Client: How does a binder grip a surface where hydrophobic patches sit among acidic and basic side chains that prefer to stay in water? My target is a GTP cyclohydrolase 1 type 2 homolog from Spirochaetota, and I have a 67-residue minibinder.

Target: MKIEVLADYIRTRLNLDEFVDADVSLNGLQVGRPGKEIKRIVCAVDASLATFRKAAEMQADAIFVHHGLFWGKPIAVTGIHYQRLAVLLEHDIALFAAHLPLDAHAELGNNATMAKLLGIADPQPFGLYHGKYIGYSGTLPKPMDVDEIARELDLGPESGLHVLPFGKDMITTVGIISGGAAFEVQDAIAMGLDAYITGETSHTMHPYCQEAGITMICGGHYATEVFGVRQMASEFGVKLGLDASFIALPTAL

Starting binder: MLYEDLPPEERRRRYKAYYEREKRMFLKLAKLNPDMGKPLSEREAIWERLFLRLFSDPEDIAFILRN

Co-folded model of the target and the binder:
């Protein structure tokens, strides 16, 4: 399909236009030759040099990522930025990104997917960020301990799993925001939720969660953000008939 | 591909573990989206065909699928 048709599909399917005021990420087409034919697309979490080189080795026409190259401020295309863009331009590879829209999406999003994997029947919008809910909360189908929750989400020591276990042993209510959303534990505390699931934590969250009596499950930034791009790989392959693959390039965080 | 610089026996073991993890995750996610216009078995076949394109060595592919 033409690059412009794919760009319009992504914009519409993920409601990218709803996030222009909430998100500093340039969501949608970030790099691409006008009129390029897209047959093979690679999905990954990060717009890293390793991602781009692997996609070029696979002869990808496009890359779809959660974390793109452009974040609302001008950048000089020098050093690492030059190396990244050079791979895309030299191999004629398009780059698409979807940040907050892919966190928030009710069907394909990181947080909705985690809520569904946990068996939450009616997940509710959670975590108001710049006027947009980016996460989900809900009630588990049965009480679960931390180990069971982590297992359902495929999280463990290898993904950077870290737990602040200051709430109930058996968890029934959760709030979920992937990635670097440690501070948003405040929304879970305000709602009286049993646990909060995110990617990263910070030093000050230990005493804060201990004093509040809440469990924070930190699954890793990368490991909690694979879900949206995996869902998009399936979307591109099954609905659009593209040659679509997810590639795993985990980080330490 | 990850692990390309490992001895063949260890590389194949790691590739098989990667395949099994990715297949498990694919099936978990596919179950969440049952109305994709195709039966689950067809979606799994499409996924596997595309996933195996990550590997170039036919002996690695044969090892991955052996089970």
């Amino acid at each position: 399909m033409k690059i412009e048709v794919l760009a319009d599909y992504i914009r519409t399917r993920l409601n990218l236009d709803e996030f222009v005021d909430a998100d500093v990420s340039l969501n949608g087409l970030q790099v691409g030759r006008p009129g390029k034919e897209i047959k093979r697309i690679v999905c990954a979490v990060d717009a890293s040099l390793a991602t781009f080189r692997k996609a070029a080795e696979m002869q990808a026409d496009a890359i779809f990522v959660h974390h793109g190259l452009f974040w609302g401020k001008p950048i000089a295309v020098t050093g690492i930025h030059y190396q990244r863009l050079a791979v895309l331009l030299e191999h004629d590879i398009a780059l698409f990104a979807a940040h907050l829209p892919l966190d928030a999406h009710a069907e394909l999003g990181n947080n909705a997917t985690m809520a569904k994997l946990l068996g939450i029947a009616d997940p509710q919008p959670f975590g108001l960020y710049h006027g947009k809910y980016i996460g989900y909360s809900g009630t588990l189908p049965k009480p679960m301990d931390v180990d069971e929750i982590a297992r359902e989400l495929d999280l463990g020591p290898e993904s950077g799993l870290h737990v602040l276990p200051f709430g109930k042993d058996m968890i029934t209510t959760v709030g979920i925001i992937s990635g670097g959303a440690a501070f948003e534990v405040q929304d879970a505390i305000a709602m009286g939720l049993d646990a909060y699931i995110t990617g990263e934590t910070s030093h000050t969250m230990h005493p804060y969660c201990q004093e509040a009596g809440i469990t924070m499950i930190c699954g890793g930034h990368y490991a909690t953000e694979v879900f949206g791009v995996r869902q998009m790989a399936s979307e591109f392959g099954v609905k659009l008939g593209l040659d679509a693959s997810f590639i795993a390039l985990p980080t330490a965080l | 591909m990850l692990y390309e610089d490992l001895p063949p026996e260890e590389r194949r073991r790691r590739y098989k573990a990667y395949y099994e993890r990715e297949k498990r995750m694919f099936l978990k996610l596919a179950k969440l989206n049952p109305d994709m216009g195709k039966p689950l078995s067809e979606r799994e076949a499409i996924w596997e065909r595309l996933f195996l394109r990550l590997f170039s060595d036919p002996e690695d592919i044969a090892f991955i699928l052996r089970n």

Consultant: It has to cover nonpolar surface while leaving charges either paired or wet. Every structure and outcome here is computed, with nothing measured at the bench. Each trial is compared with the baseline, the best design so far.

Client: Binder L32, in helix 1, rests against target K116 and L117. What does L32E do?

Consultant: Predicted affinity is far lower, and no reliable bound arrangement emerges. Glutamate could pair with lysine, but placing a charge on this nonpolar contact probably costs more than it returns.

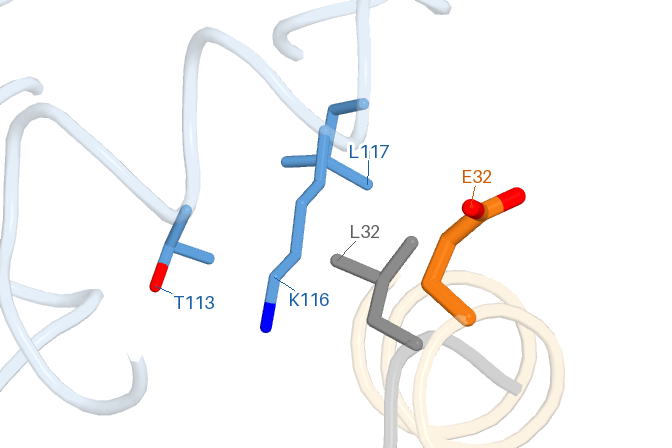
L32E, with the old side chain gray, the new one orange, and target T113, K116 and L117 blue. In every panel, a dashed line is a polar contact in that particular model; the description keeps to bonds found in a majority of the models.

Client: M25, on the same helix, lies against target D154, F227 and R230. How about M25F?

Consultant: It comes out behind in the prediction, with its placement uncertain. A rigid ring may fit poorly where methionine can bend.

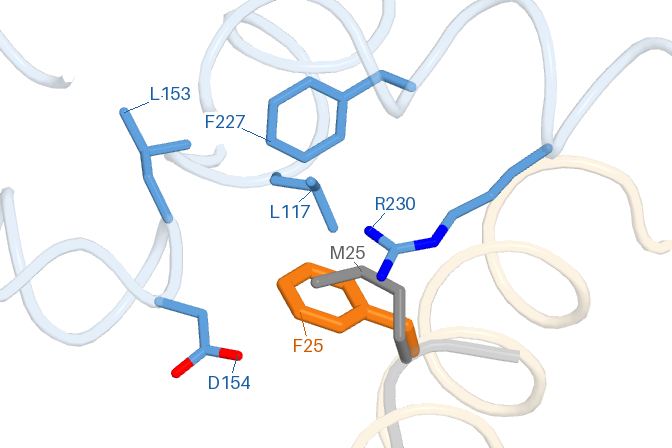
M25F beside target D154, F227 and R230.

Client: And M25L with R21A, where the arginine forms a salt bridge to target D154?

Consultant: Predicted binding is greatly reduced, and the binder's position is unresolved. Alanine cannot make the bridge and branched leucine may fit badly, but their effects can't be separated.

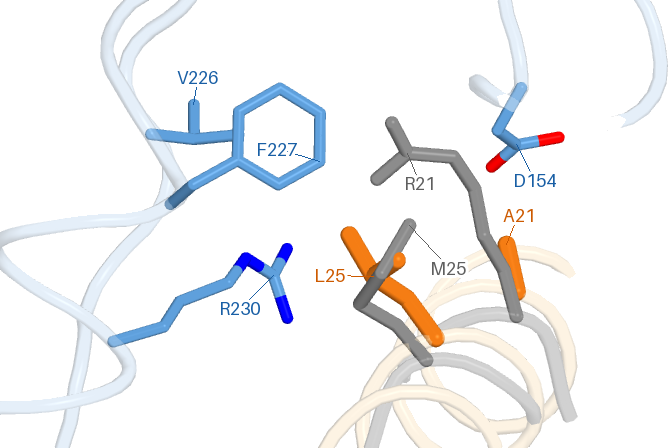
M25L and R21A near target D154, F227 and R230.

Client: What about M25Q alone, at that same contact with target D154, F227 and R230?

Consultant: That is predicted to be very damaging. There is no dependable structure to inspect, but a polar amide is plausibly a poor substitute for methionine's hydrophobic tip.

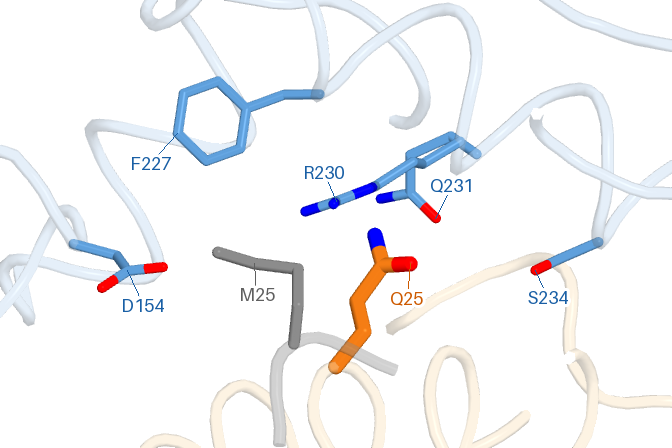
M25Q with target D154, F227 and R230.

Client: L2, in the binder's opening loop, has no consistent contact with the target. What happens with L2F?

Consultant: Predicted affinity is higher, so L2F enters the baseline. The ring lies against target K54 and L249, apparently reaching surface that leucine misses. Binder E22 also gains contact with target F246.

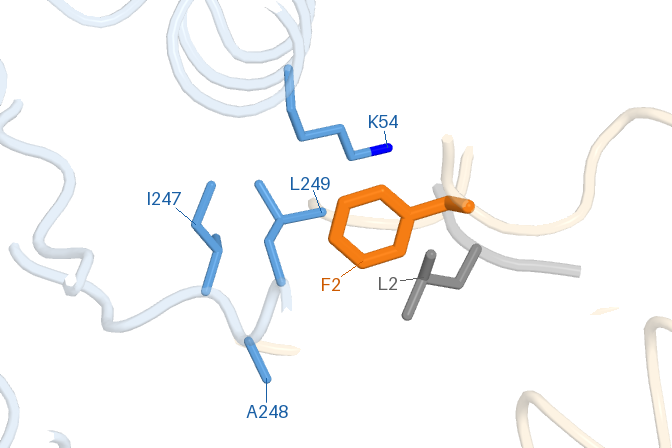
L2F alongside target K54 and L249.

Client: R43, in helix 2, only grazes target S234 in this baseline. Does R43L matter?

Consultant: It is predicted to be tolerated, with little change, and the baseline keeps arginine. Leucine meets target V238. Elsewhere, binder K28 gains a salt bridge to target E152 while binder R21 loses one to target E158, so gains and losses may cancel.

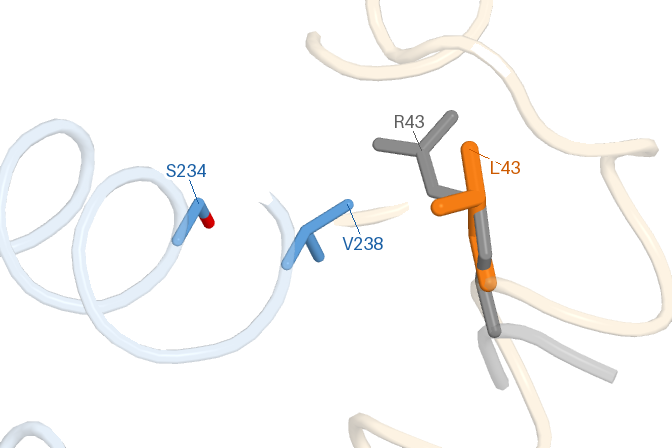
R43L near target S234 and V238.

Client: L29, in helix 1, contacts target L117 and R230. L54, in helix 2, touches target K54, M58 and I247, with a backbone hydrogen bond to that lysine. How do L29Y and L54M fare together?

Consultant: They fall far behind in the prediction, without a trustworthy docking. Tyrosine may crowd the leucine's site, though either swap could be responsible.

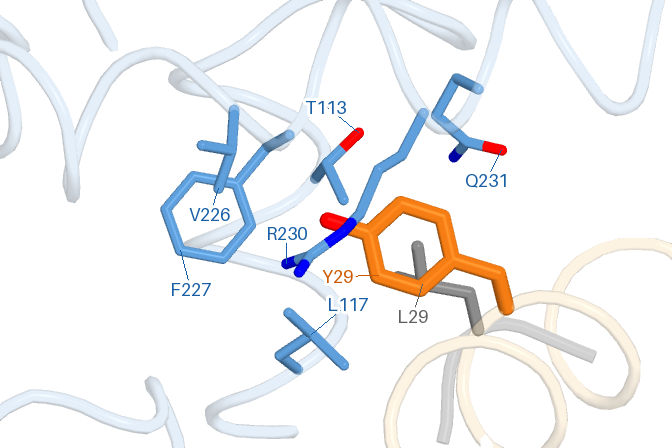
L29Y among target T113, L117, F227 and R230.

Client: K28 leans on target L117 and hydrogen-bonds to the backbone of target R151 and E152. L50, in helix 2, brushes target D243 and A244. What of K28I with L50I?

Consultant: The pair is predicted to bind much more weakly. I50 sits against target D243, A244 and S245, and I28 retains the contact with target L117 but loses the hydrogen bonds. That loss is a plausible cause, although binder F2 and L29 also shed contacts and neither swap is tested alone.

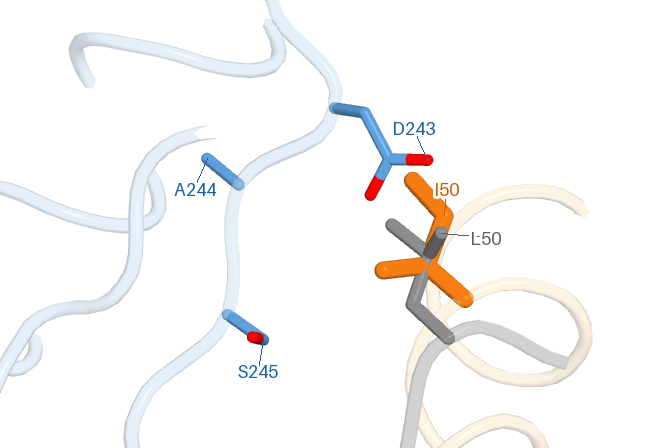
L50I beside target D243, A244 and S245.

Client: M36, in the loop between the helices, touches target V238. What does M36V give?

Consultant: Much lower predicted affinity. Valine makes no lasting contact, which suggests that this position needs methionine's reach.

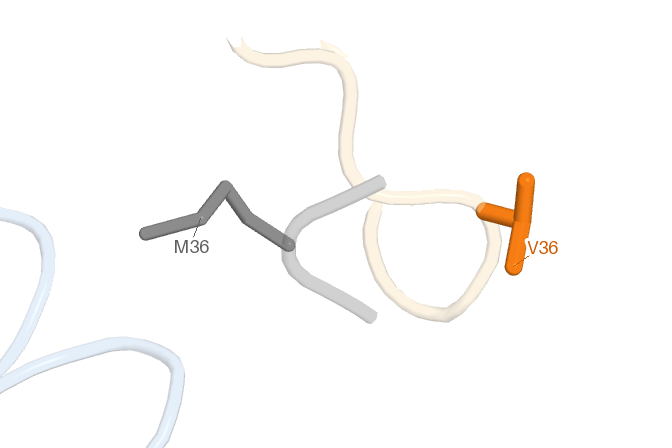
M36V, with the old binder laid onto the new pose and no target residue near enough to draw.

Client: Suppose R21A is combined with M25Q. Here R21 bridges to target D154 and E158, and M25 still meets target D154, F227 and R230.

Consultant: Predicted binding is reduced. A21 has no stable partner. Q25 hydrogen-bonds to target D154 and touches R230, but misses F227. Lost charge pairing and lost hydrophobic contact may both contribute. The drop is smaller than for M25Q alone, but the baseline differs, so that doesn't show that alanine helps.

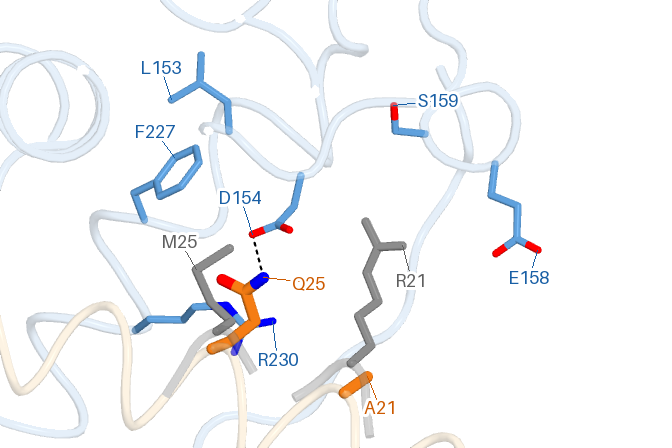
M25Q and R21A with target D154, E158, F227 and R230.

Client: R53, in helix 2, forms a salt bridge with target D243 while lying against the like-charged target R40. R43 skims target S234. How about R43Y plus R53Y?

Consultant: Together they are predicted to be severely damaging, and the complex is poorly defined. Losing the salt bridge may outweigh any relief from repulsion, or the rings may be hard to accommodate.

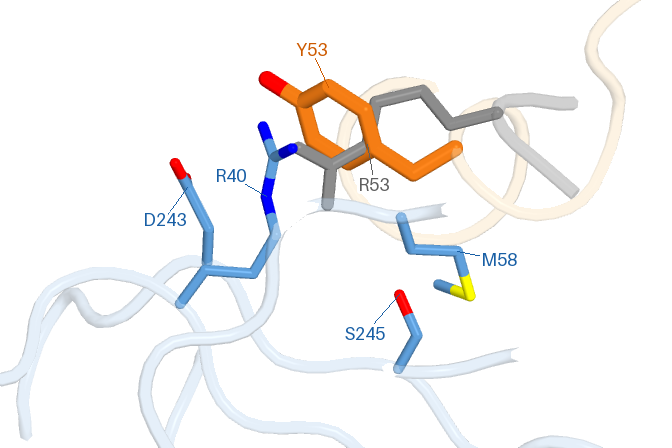
R53Y near target R40 and D243.

Client: And R43N with L54F, changing the light touch on target S234 and the contact with target K54, M58 and I247?

Consultant: Predicted affinity drops steeply. No convincing placement remains to explain why. Phenylalanine might be too bulky there, but asparagine could share the blame.

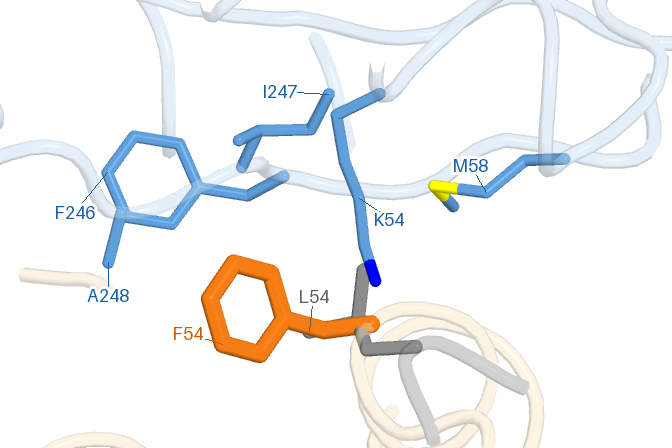
L54F among target K54, M58 and I247.

Client: Y18, in helix 1, covers target A248 and hydrogen-bonds to its backbone. What does Y18A do?

Consultant: This variant is predicted to bind more weakly. Alanine loses both interactions, and a new contact between binder K38 and target V238 apparently doesn't compensate.

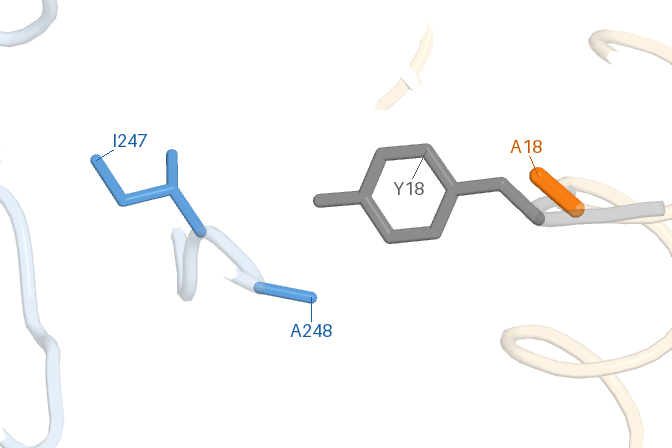
Y18A beside target I247 and A248.

Client: What about L54Q alone, where the leucine meets target K54, M58 and I247?

Consultant: It comes out ahead in the prediction and joins L2F in the baseline. Glutamine keeps the backbone hydrogen bond and still lies against target M58 and I247, while binder E4 gains a salt bridge to target K54. A partly exposed site might suit a polar tip, but the local contacts don't clearly explain the gain.

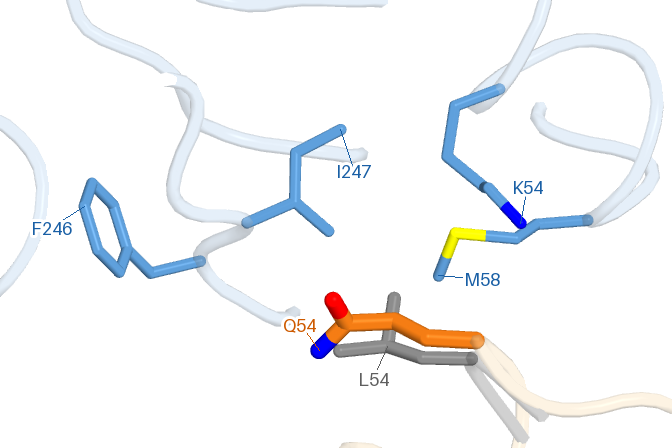
L54Q with target K54, M58 and I247.

Client: E22, in helix 1, pairs with target R230 and touches F246. What if E22Q accompanies L32E, at the leucine resting on target K116 and L117?

Consultant: Predicted binding is sharply reduced, and the binder shifts on the target. Q22 hydrogen-bonds to target D154 and R230 in place of the salt bridge, while E32 hardly reaches target K116. L32E is already very costly alone in the predictions, so the share due to E22Q is unclear.

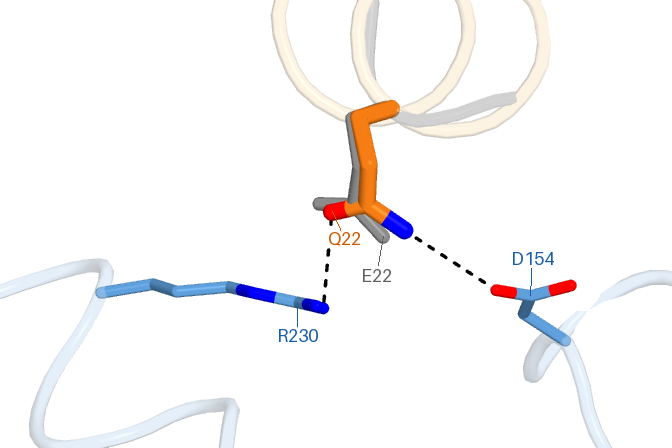
E22Q near target D154 and R230, with the old binder laid onto the new pose.

Client: E4, in the opening loop, pairs with target K54 but sits near the like-charged target E57. Y18 holds target A248. How do E4Q and Y18F do?

Consultant: Predicted affinity is lower. Q4 has no regular contact, and F18 stays on target A248 without the hydrogen bond. Each swap removes a polar interaction, and either loss could matter.

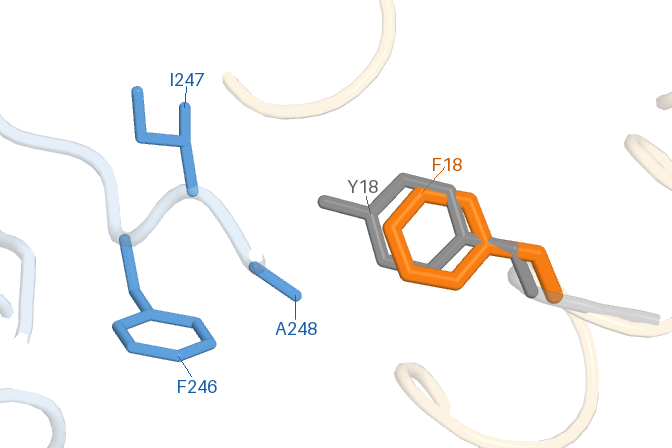
Y18F alongside target F246, I247 and A248.

Client: K38, in the connecting loop, has no settled contact in this baseline, and L50 rests on target D243. What about K38L with L50G?

Consultant: The combination is predicted to be advantageous, and both swaps enter the baseline. L38 settles on target V238, while G50 only brushes target M58, D243, A244 and S245. Binder I46 now meets target G237, although binder E4 and R24 lose their salt bridges. Leucine may add hydrophobic contact and glycine may let helix 2 sit closer, but neither can take the credit alone.

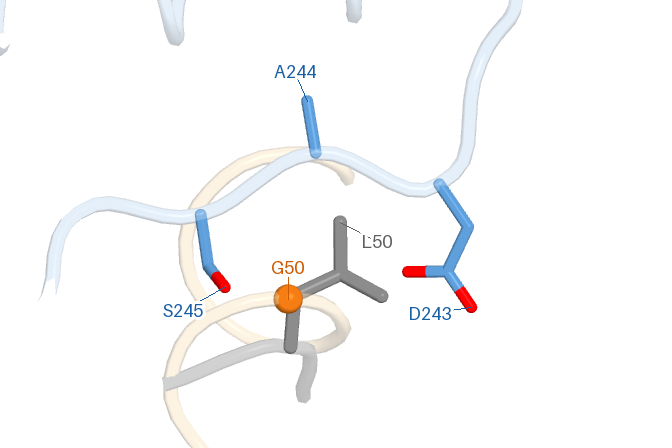
L50G beside target D243, A244 and S245.

Client: Which design is best overall?

Consultant: The one carrying L2F, K38L, L50G and L54Q. Its predicted affinity is far higher than that of the starting binder, and its interface is modelled with confidence.

Final binder: MFYEDLPPEERRRRYKAYYEREKRMFLKLAKLNPDMGLPLSEREAIWERGFLRQFSDPEDIAFILRN

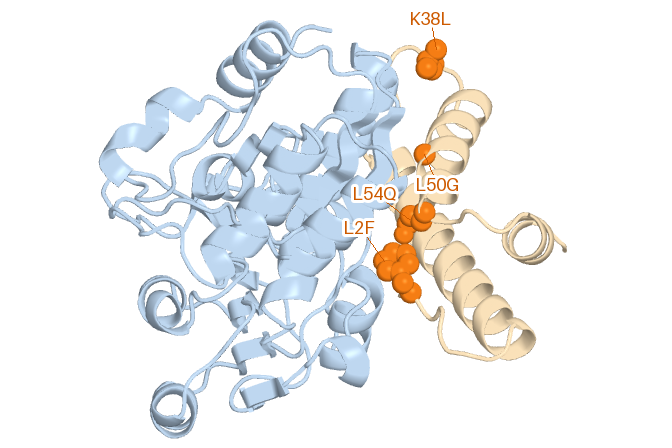
The whole final complex, with the target pale blue, the binder pale orange and side chains that differ from the start as orange spheres.

Client: So what does this target want from a binder?

Consultant: The predictions favor a hydrophobic face on helix 1, with flexible M25 against target F227, and L29 and L32 around target L117. Polar groups flank it: binder Y18 and K28 hydrogen-bond to the target backbone, while binder E22 and R53 pair with target R230 and D243, respectively. Apart from Y18, the evidence for these polar residues comes from combined swaps.

In the binder's loops, they favor an aromatic ring at position 2 and nonpolar side chains at 36 and 38 that reach target V238. On helix 2, they favor glutamine at 54 and, at least alongside L38, glycine at 50, while 43 accepts arginine or leucine.

They argue against glutamate at 32, a ring or amide at 25, and short side chains at 18 or 36. Aromatic swaps at 29, 43, 53 and 54 also deserve caution, though each appears only as part of a pair.